An arginine on one of the helices of the target, a bacterial DUF5615 domain-containing protein, gave this site its character: the heavy and light chains of the starting antibody Fv both closed around it. All structures and outcomes here were computed, and no affinity was measured.

The target sequence: MRVLLDENLPRRLKRFFNEGVEVITVSERGWKGLKNGELLRVAQIEFEVFITTDKGIPYQQNLSLYSIAIIILEAKSNRFEDLSPLLPKIEETLQSIKVGQLIRVSS

The starting Fv: VH: QVQLVQSGAEVKKPGASVKVSCKASGYTFTDYVMHWVRQAPGQGLEWIGYILPNIGRTYYNQKFKNRVTMTRDTSTSTAYMELSRLRSEDTAVYYCARLYEHDPNDDDNESIWGQGTTLTVSS VL: DIQMTQSPSSLSASVGDRVTITCKASQSIIDDGYNYLNWYQQKPGKAPKLLIYAGSSLASGVPSRFSGSGSGTDFTLTISPVQAEDFATYYCQQNFDLHDTFGAGTKLELK

Here is the predicted structure of the unmutated complex.
């Protein structure tokens, strides 16, 4: 499974994922600054899941056009300390999420 | 105050196992990765691996992968490292540490180390 | 795994000297403008202490006589002027990938 982390998420989230999960940041892939439509279009070719805090995606994009699953993190901030409580639910979600799904994860 | 307090010194024979504890206080134990690092007498720092206490996820230096087990007890905010099939070259000080991690959304990330646990392996 | 090559292994200096210690990563450890390179100081019998993070940023409470420079693969720690309390061992460390790696260390000794 290949997972893309949005550019505003802390890179150290990579430590959370199991050995079978390859995690790449938007910055590492060279996609920093792409608007959501363009980002999802290129990401779906290489990645199965996109993880973000951008709650606007389901209102801005027709998700039926994309083959990538999306996890929206609902946290107080993008700080690792505020994202860390979500880690158990993220892990659970990755085990069951399917192509084209959008799942919101909150405490 | 943030601190990591480790279990006391150990003396073991070759072939035995050791389990070192590291109790965290002053911060939310489950929010941060816990690393283990060792240092043999007169030698440099050697990274052993880490545990993510929230979910128990571990990642080990390949050198130790078959002999090390890292665990935690979230109810006591305590991390553990067990090293089996001990050899004389495992004689070292073992540290638990919350290492500095870059976070563009937070600049209060620190490096916090335990006091170290001396392990002597001798026949 | 990213190998960290640190040099020299030891050096002697007098109080007031300028010293430099180098660290080379086997691959680039920069992402989004951040160098994933930290410097630690360790005195005998003590745990390491963070001096420099992100290649060049001073950790809290670290005197300005310590400075870090370099980017990508080649990094330098500079101490100028060396003080009596600076005789210690210095380690670079990368945390770019999941397998954190320390350099072998540089022992700074009083001449």
């Amino acid at each position: 499974m290949r997972v893309l982390l949005d550019e505003n998420l802390p890179r150290r989230l990579k430590r959370f994922f199991n050995e079978g999960v390859e995690v790449i940041t938007v910055s590492e892939r060279g996609w920093k600054g792409l608007k959501n439509g363009e980002l999802l279009r290129v990401a779906q070719i290489e990645f199965e899941v996109f993880i973000t805090t951008d709650k606007g995606i389901p209102y801005q994009q027709n998700l039926s056009l994309y083959s990538i699953a999306i996890i929206i993190l609902e946290a107080k901030s993008n700080r690792f300390e505020d994202l860390s409580p979500l880690l158990p639910k993220i892990e659970e979600t990755l085990q069951s999420i399917k192509v084209g799904q959008l799942i919101r994860v909150s405490s | 105050q943030v601190q990591l307090v480790q279990s006391g010194a150990e003396v073991k024979k070759p072939g035995a196992s050791v389990k070192v504890s590291c109790k965290a206080s002053g911060y939310t134990f489950t929010d941060y990765v816990m690393h283990w690092v060792r240092q043999a007498p007169g030698q440099g720092l050697e990274w052993i691996g880490y545990i993510l206490p929230n979910i128990g996820r571990t990642y080990y230096n390949q050198k130790f992968k078959n002999r090390v087990t890292m665990t935690r007890d979230t109810s006591t905010s305590t991390a553990y490292m067990e090293l089996s099939r001990l050899r004389s070259e495992d004689t070292a000080v073992y540290y638990c540490a919350r290492l500095y991690e870059h976070d563009p959304n937070d600049d209060d990330n620190e490096s916090i180390w335990g006091q170290g646990t001396t392990l002597t392996v001798s026949s | 795994d990213i190998q960290m090559t640190q040099s020299p292994s030891s050096l002697s200096a007098s109080v007031g000297d300028r010293v430099t210690i180098t660290c080379k990563a086997s691959q680039s450890i920069i992402d989004d403008g951040y160098n994933y390179l930290n410097w630690y100081q360790q005195k005998p019998g003590k745990a390491p202490k963070l001096l420099i993070y992100a290649g060049s940023s001073l950790a809290s409470g670290v005197p300005s006589r310590f400075s870090g420079s370099g980017s990508g693969t080649d990094f330098t720690l500079t101490i100028s002027p060396v003080q009596a309390e600076d005789f210690a061992t210095y380690y670079c460390q990368q945390n770019f990938d999941l397998h954190d790696t320390f350099g072998a260390g540089t022992k700074l000794e009083l001449k």

Numbering runs sequentially along each chain rather than by an antibody scheme. Binder residues are marked heavy or light, and the rest belong to the target. That arginine, Arg15, formed salt bridges with heavy Glu101 and light Asp100. Around it lay Arg11, Arg12 and a hydrophobic surface at Phe16.

The first trial changed heavy tyrosine 32 to aspartate and heavy asparagine 105 to tyrosine, and in their presence predicted binding appeared enhanced. In CDR-H1, the tyrosine had only grazed Arg12, whereas the aspartate formed a salt bridge with it. In CDR-H3, the new ring lay against Asn8 as well as Asn78 and Arg79. It kept a hydrogen bond to the Asn8 backbone and traded that to the Asn78 backbone for one from its own backbone to Arg79. Either mutation could have been responsible, and both entered the working design.

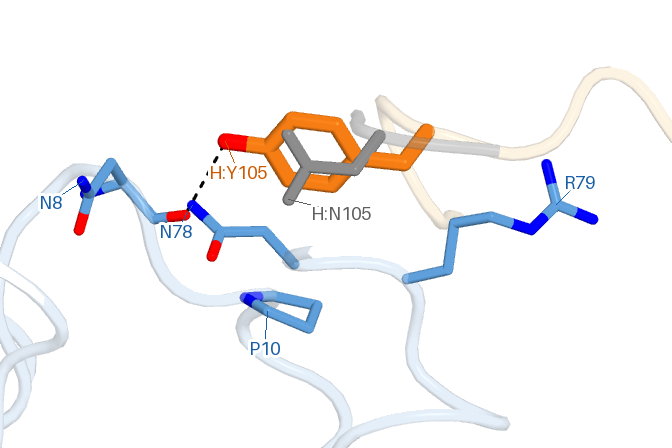
Heavy asparagine 105 (gray) to tyrosine (orange), with target Asn8, Pro10, Asn78 and Arg79 in blue. Throughout, dashed lines are the polar contacts of just the one model drawn; the text follows the consensus of the predictions, so the two can differ.

For heavy glutamate 101 to tyrosine with heavy aspartate 106 to glutamate, both in CDR-H3, the takeaway was that modelled binding held steady. The tyrosine stayed against Arg12 but gave up the salt bridge to Arg15. The longer acid at heavy 106 no longer sat near Glu81, instead pairing with Arg12 and touching Phe80. Gains and losses may have cancelled, and neither mutation was kept.

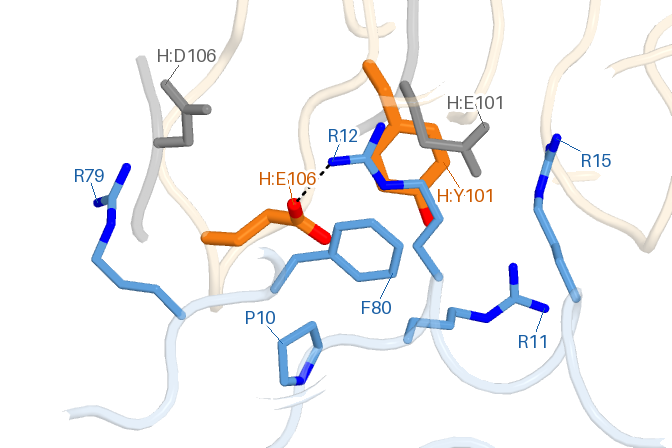
Heavy glutamate 101 to tyrosine and aspartate 106 to glutamate, with target Arg12, Arg15, Arg79 and Phe80.

The next trial assessed heavy aspartate 106 to serine, and the variant was predicted to outperform the working design. The aspartate had been close to the like charge of Glu81, while the small, neutral serine merely brushed Arg79. Elsewhere, heavy Asp31 also drew away from Glu81, and heavy Leu52 reached Leu87. Reduced repulsion is a plausible but perhaps partial explanation, since glutamate had also cleared Glu81 in the paired trial without a gain. The serine was carried forward.

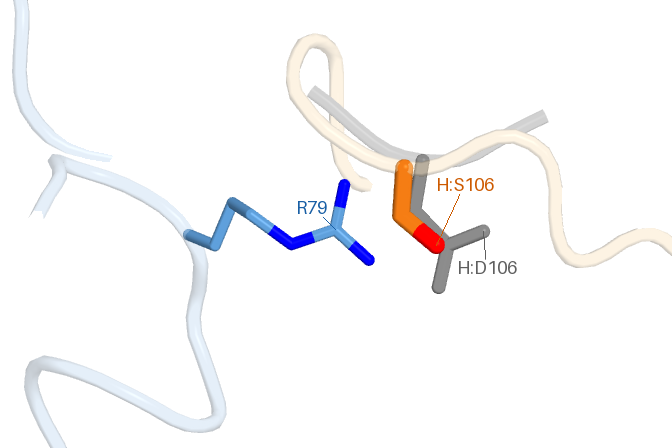
Heavy aspartate 106 to serine, with target Arg79.

On introducing heavy tyrosine 59 to serine, what we saw was steady predicted binding. This CDR-H2 ring had rested against Glu19, and the serine hydrogen-bonded to the same residue, apparently an even exchange. The tyrosine stayed.

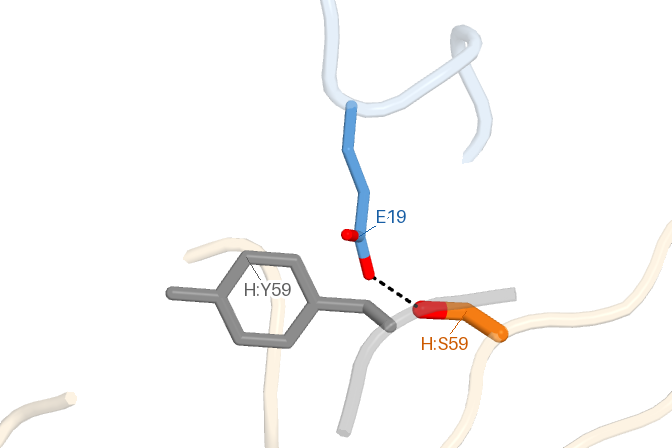
Heavy tyrosine 59 to serine, with target Glu19.

Binding was then computed for heavy leucine 52 to lysine with heavy tyrosine 59 to methionine, and the result was a large loss relative to the working design. Methionine lay against Glu19 much as tyrosine had. The leucine, also in CDR-H2, had nestled against Phe16 and Leu87; lysine kept Phe16 and hydrogen-bonded to the Phe17 backbone, but lost Leu87. Nearby, heavy Ile55 also left Leu87, and heavy Asn54 lost its bond to the Ser84 backbone. I suspect the cost of placing a charge on a hydrophobic surface, although this trial could not separate the mutations. Both were dropped.

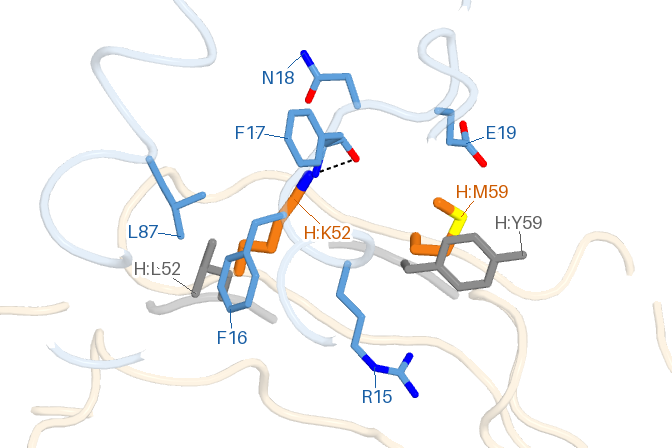
Heavy leucine 52 to lysine and tyrosine 59 to methionine, with target Phe16, Phe17, Glu19 and Leu87.

With light phenylalanine 96 changed to leucine, modelled binding appeared unaffected. Both CDR-L3 side chains leaned on Arg11, and the hydrogen bond to it came from the binder's backbone, so the ring seemed dispensable. Light Asp97 gained salt bridges to Arg11 and Lys14 without evident benefit, and the phenylalanine remained.

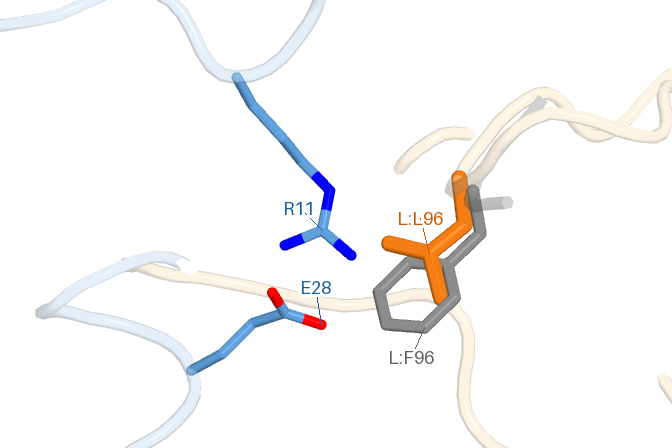
Light phenylalanine 96 to leucine, with target Arg11 and Glu28.

For heavy glutamate 101 to tyrosine on its own, the upshot was that predicted binding held level. The ring stayed in contact with Arg12 and Arg15 but could not form the salt bridge to Arg15. Aromatic rings often sit well against arginine, which may have compensated. The working design kept its glutamate.

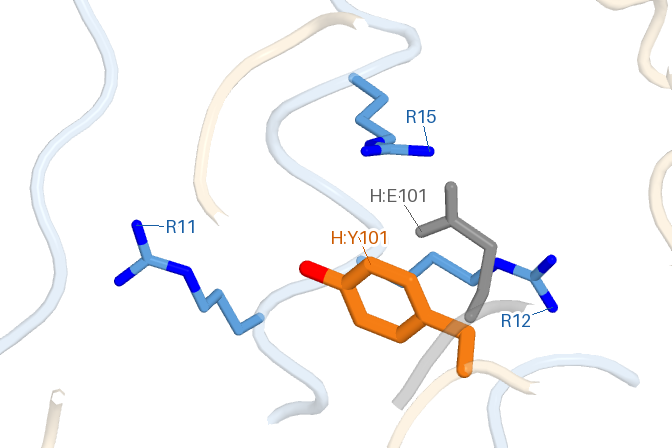
Heavy glutamate 101 to tyrosine, with target Arg11, Arg12 and Arg15.

When light histidine 99 to proline was assessed, the variant outperformed the working design in the prediction. Neither residue made a lasting contact with the target, so direct contacts do not explain the gain. Proline restricts the backbone and may have steadied CDR-L3. The heavy chain also shifted: its Tyr50 moved onto Phe16, and its Leu52 exchanged Leu87 for Phe80, although similar shifts had accompanied neutral mutations. The proline was adopted.

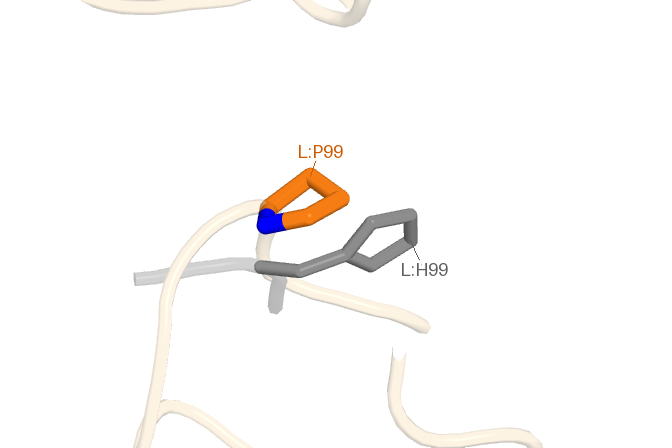
Light histidine 99 to proline, with no target residue close enough to draw.

Once heavy leucine 52 to serine was introduced, we saw far looser predicted binding. The leucine had fitted against Phe16 and Phe80, and the short, polar serine made no persistent contact at all. Heavy Asp103 also lost its salt bridge to Arg12 and ended up near Glu81. This mutation isolated the position and suggested that it needed hydrophobic bulk, a reading that fits the lysine variant too. Leucine was retained.

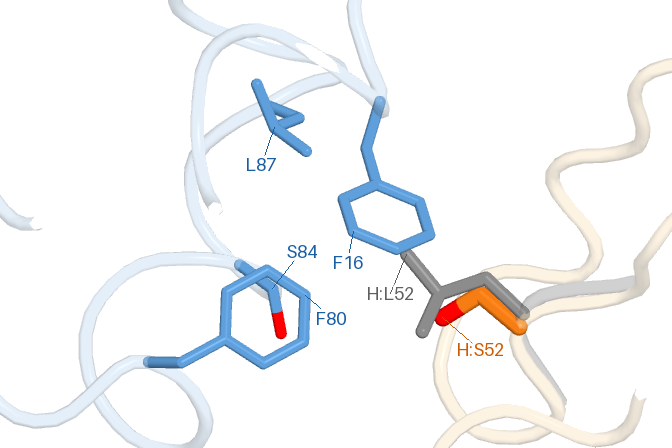
Heavy leucine 52 to serine, with target Phe16, Phe80, Ser84 and Leu87.

Binding was modelled for light leucine 98 to arginine, and the result was parity with the working design. The arginine preserved this CDR-L3 position's contact with Arg15 and added hydrogen bonds to the backbones of Arg15 and Phe17. Bringing a positive charge to an already basic surface may have offset them. It was not kept.

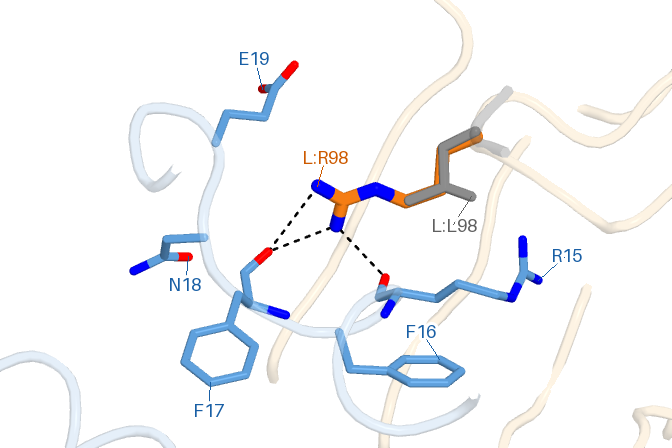
Light leucine 98 to arginine, with target Arg15, Phe16 and Phe17.

In the presence of heavy tyrosine 105 to phenylalanine, computed binding appeared unchanged. The hydrogen bonds to Asn78 and the Asn8 backbone disappeared, as did the close fit against Arg79. The ring still lay on Asn8, Pro10 and Asn78, and its backbone still bonded to Arg79. The hydroxyl therefore seemed to add little, though tyrosine stayed.

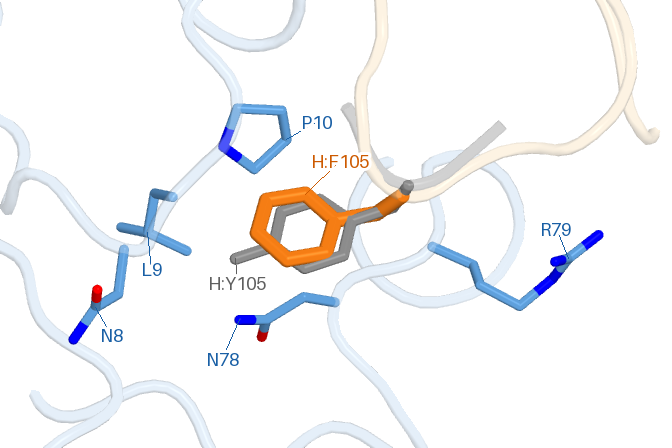
Heavy tyrosine 105 to phenylalanine, with target Asn8, Pro10, Asn78 and Arg79.

The takeaway for heavy histidine 102 to tyrosine was that predicted binding held steady. Either ring at this CDR-H3 position only skimmed Arg12, so there was probably little to gain or lose. The histidine remained.

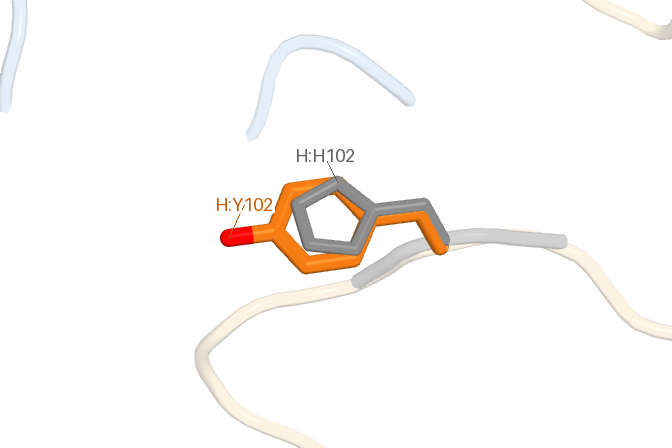
Heavy histidine 102 to tyrosine, with no target residue near enough to show.

Light aspartate 32 to glutamate was assessed next, and the variant was predicted to perform like the working design. The longer CDR-L1 acid kept the salt bridge to Lys32 and reached Ser27 with a hydrogen bond, while heavy Tyr105 eased away from Asn8. The extra reach apparently bought nothing overall, and the mutation was set aside.

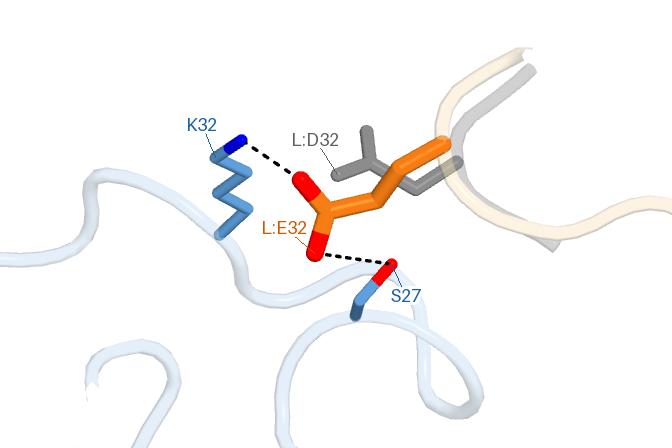
Light aspartate 32 to glutamate, with target Ser27 and Lys32.

On introducing heavy aspartate 31 to serine, we saw steady modelled binding. This CDR-H1 aspartate had pressed against Glu81 despite their like charges, whereas serine made only glancing contact with Phe80 and Glu81. Relief of repulsion may have been balanced by lost contact. The working design was unchanged.

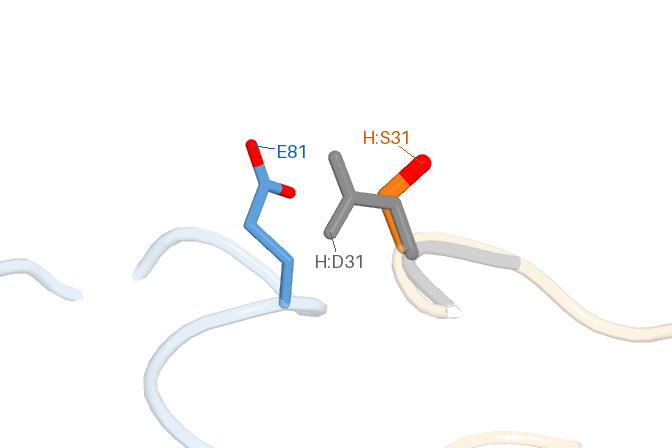
Heavy aspartate 31 to serine, with target Glu81.

Binding was computed for light aspartate 32 to serine, and the result was parity with the working design. Hydrogen bonds to Ser27 and Lys32 replaced the salt bridge to Lys32, suggesting that a neutral polar group served as well as a charge. The aspartate stayed.

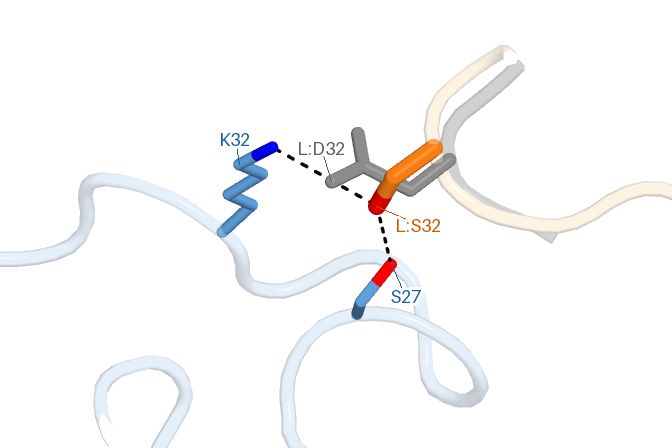
Light aspartate 32 to serine, with target Ser27 and Lys32.

The best design overall carried heavy tyrosine 32 to aspartate, heavy asparagine 105 to tyrosine, heavy aspartate 106 to serine and light histidine 99 to proline. It was predicted to bind far better than the start, with a confidently modelled interface.

Its sequence: VH: QVQLVQSGAEVKKPGASVKVSCKASGYTFTDDVMHWVRQAPGQGLEWIGYILPNIGRTYYNQKFKNRVTMTRDTSTSTAYMELSRLRSEDTAVYYCARLYEHDPYSDDNESIWGQGTTLTVSS VL: DIQMTQSPSSLSASVGDRVTITCKASQSIIDDGYNYLNWYQQKPGKAPKLLIYAGSSLASGVPSRFSGSGSGTDFTLTISPVQAEDFATYYCQQNFDLPDTFGAGTKLELK

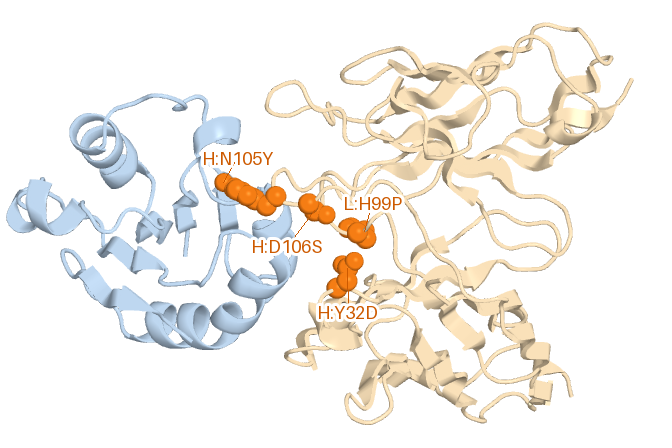
The whole final complex, with the target in pale blue, the binder in pale orange and side chains that differ from the start as orange spheres.

Against this target, the predictions most clearly favored a hydrophobic side chain at heavy 52, seated against Phe16 and Phe80. In the favored design, acids met the target's arginines: heavy Asp32, Glu101 and Asp103 at Arg12, heavy Glu101 and light Asp100 at Arg15, and light Asp97 at Arg11, although tyrosine served equally at heavy 101. An aromatic ring at heavy 105 suited the surface around Asn8, Pro10 and Asn78 with or without a hydroxyl, but its benefit was never separated from that of heavy Asp32. The predictions also preferred a small neutral residue at heavy 106 and proline at light 99.

Heavy 31, 59 and 102 and light 32, 96 and 98 tolerated the single mutations tried, and extra hydrogen bonds there brought no predicted gain. What the predictions argued against was aspartate at heavy 106, beside Glu81, and above all a small polar residue, or probably a charged one, at heavy 52.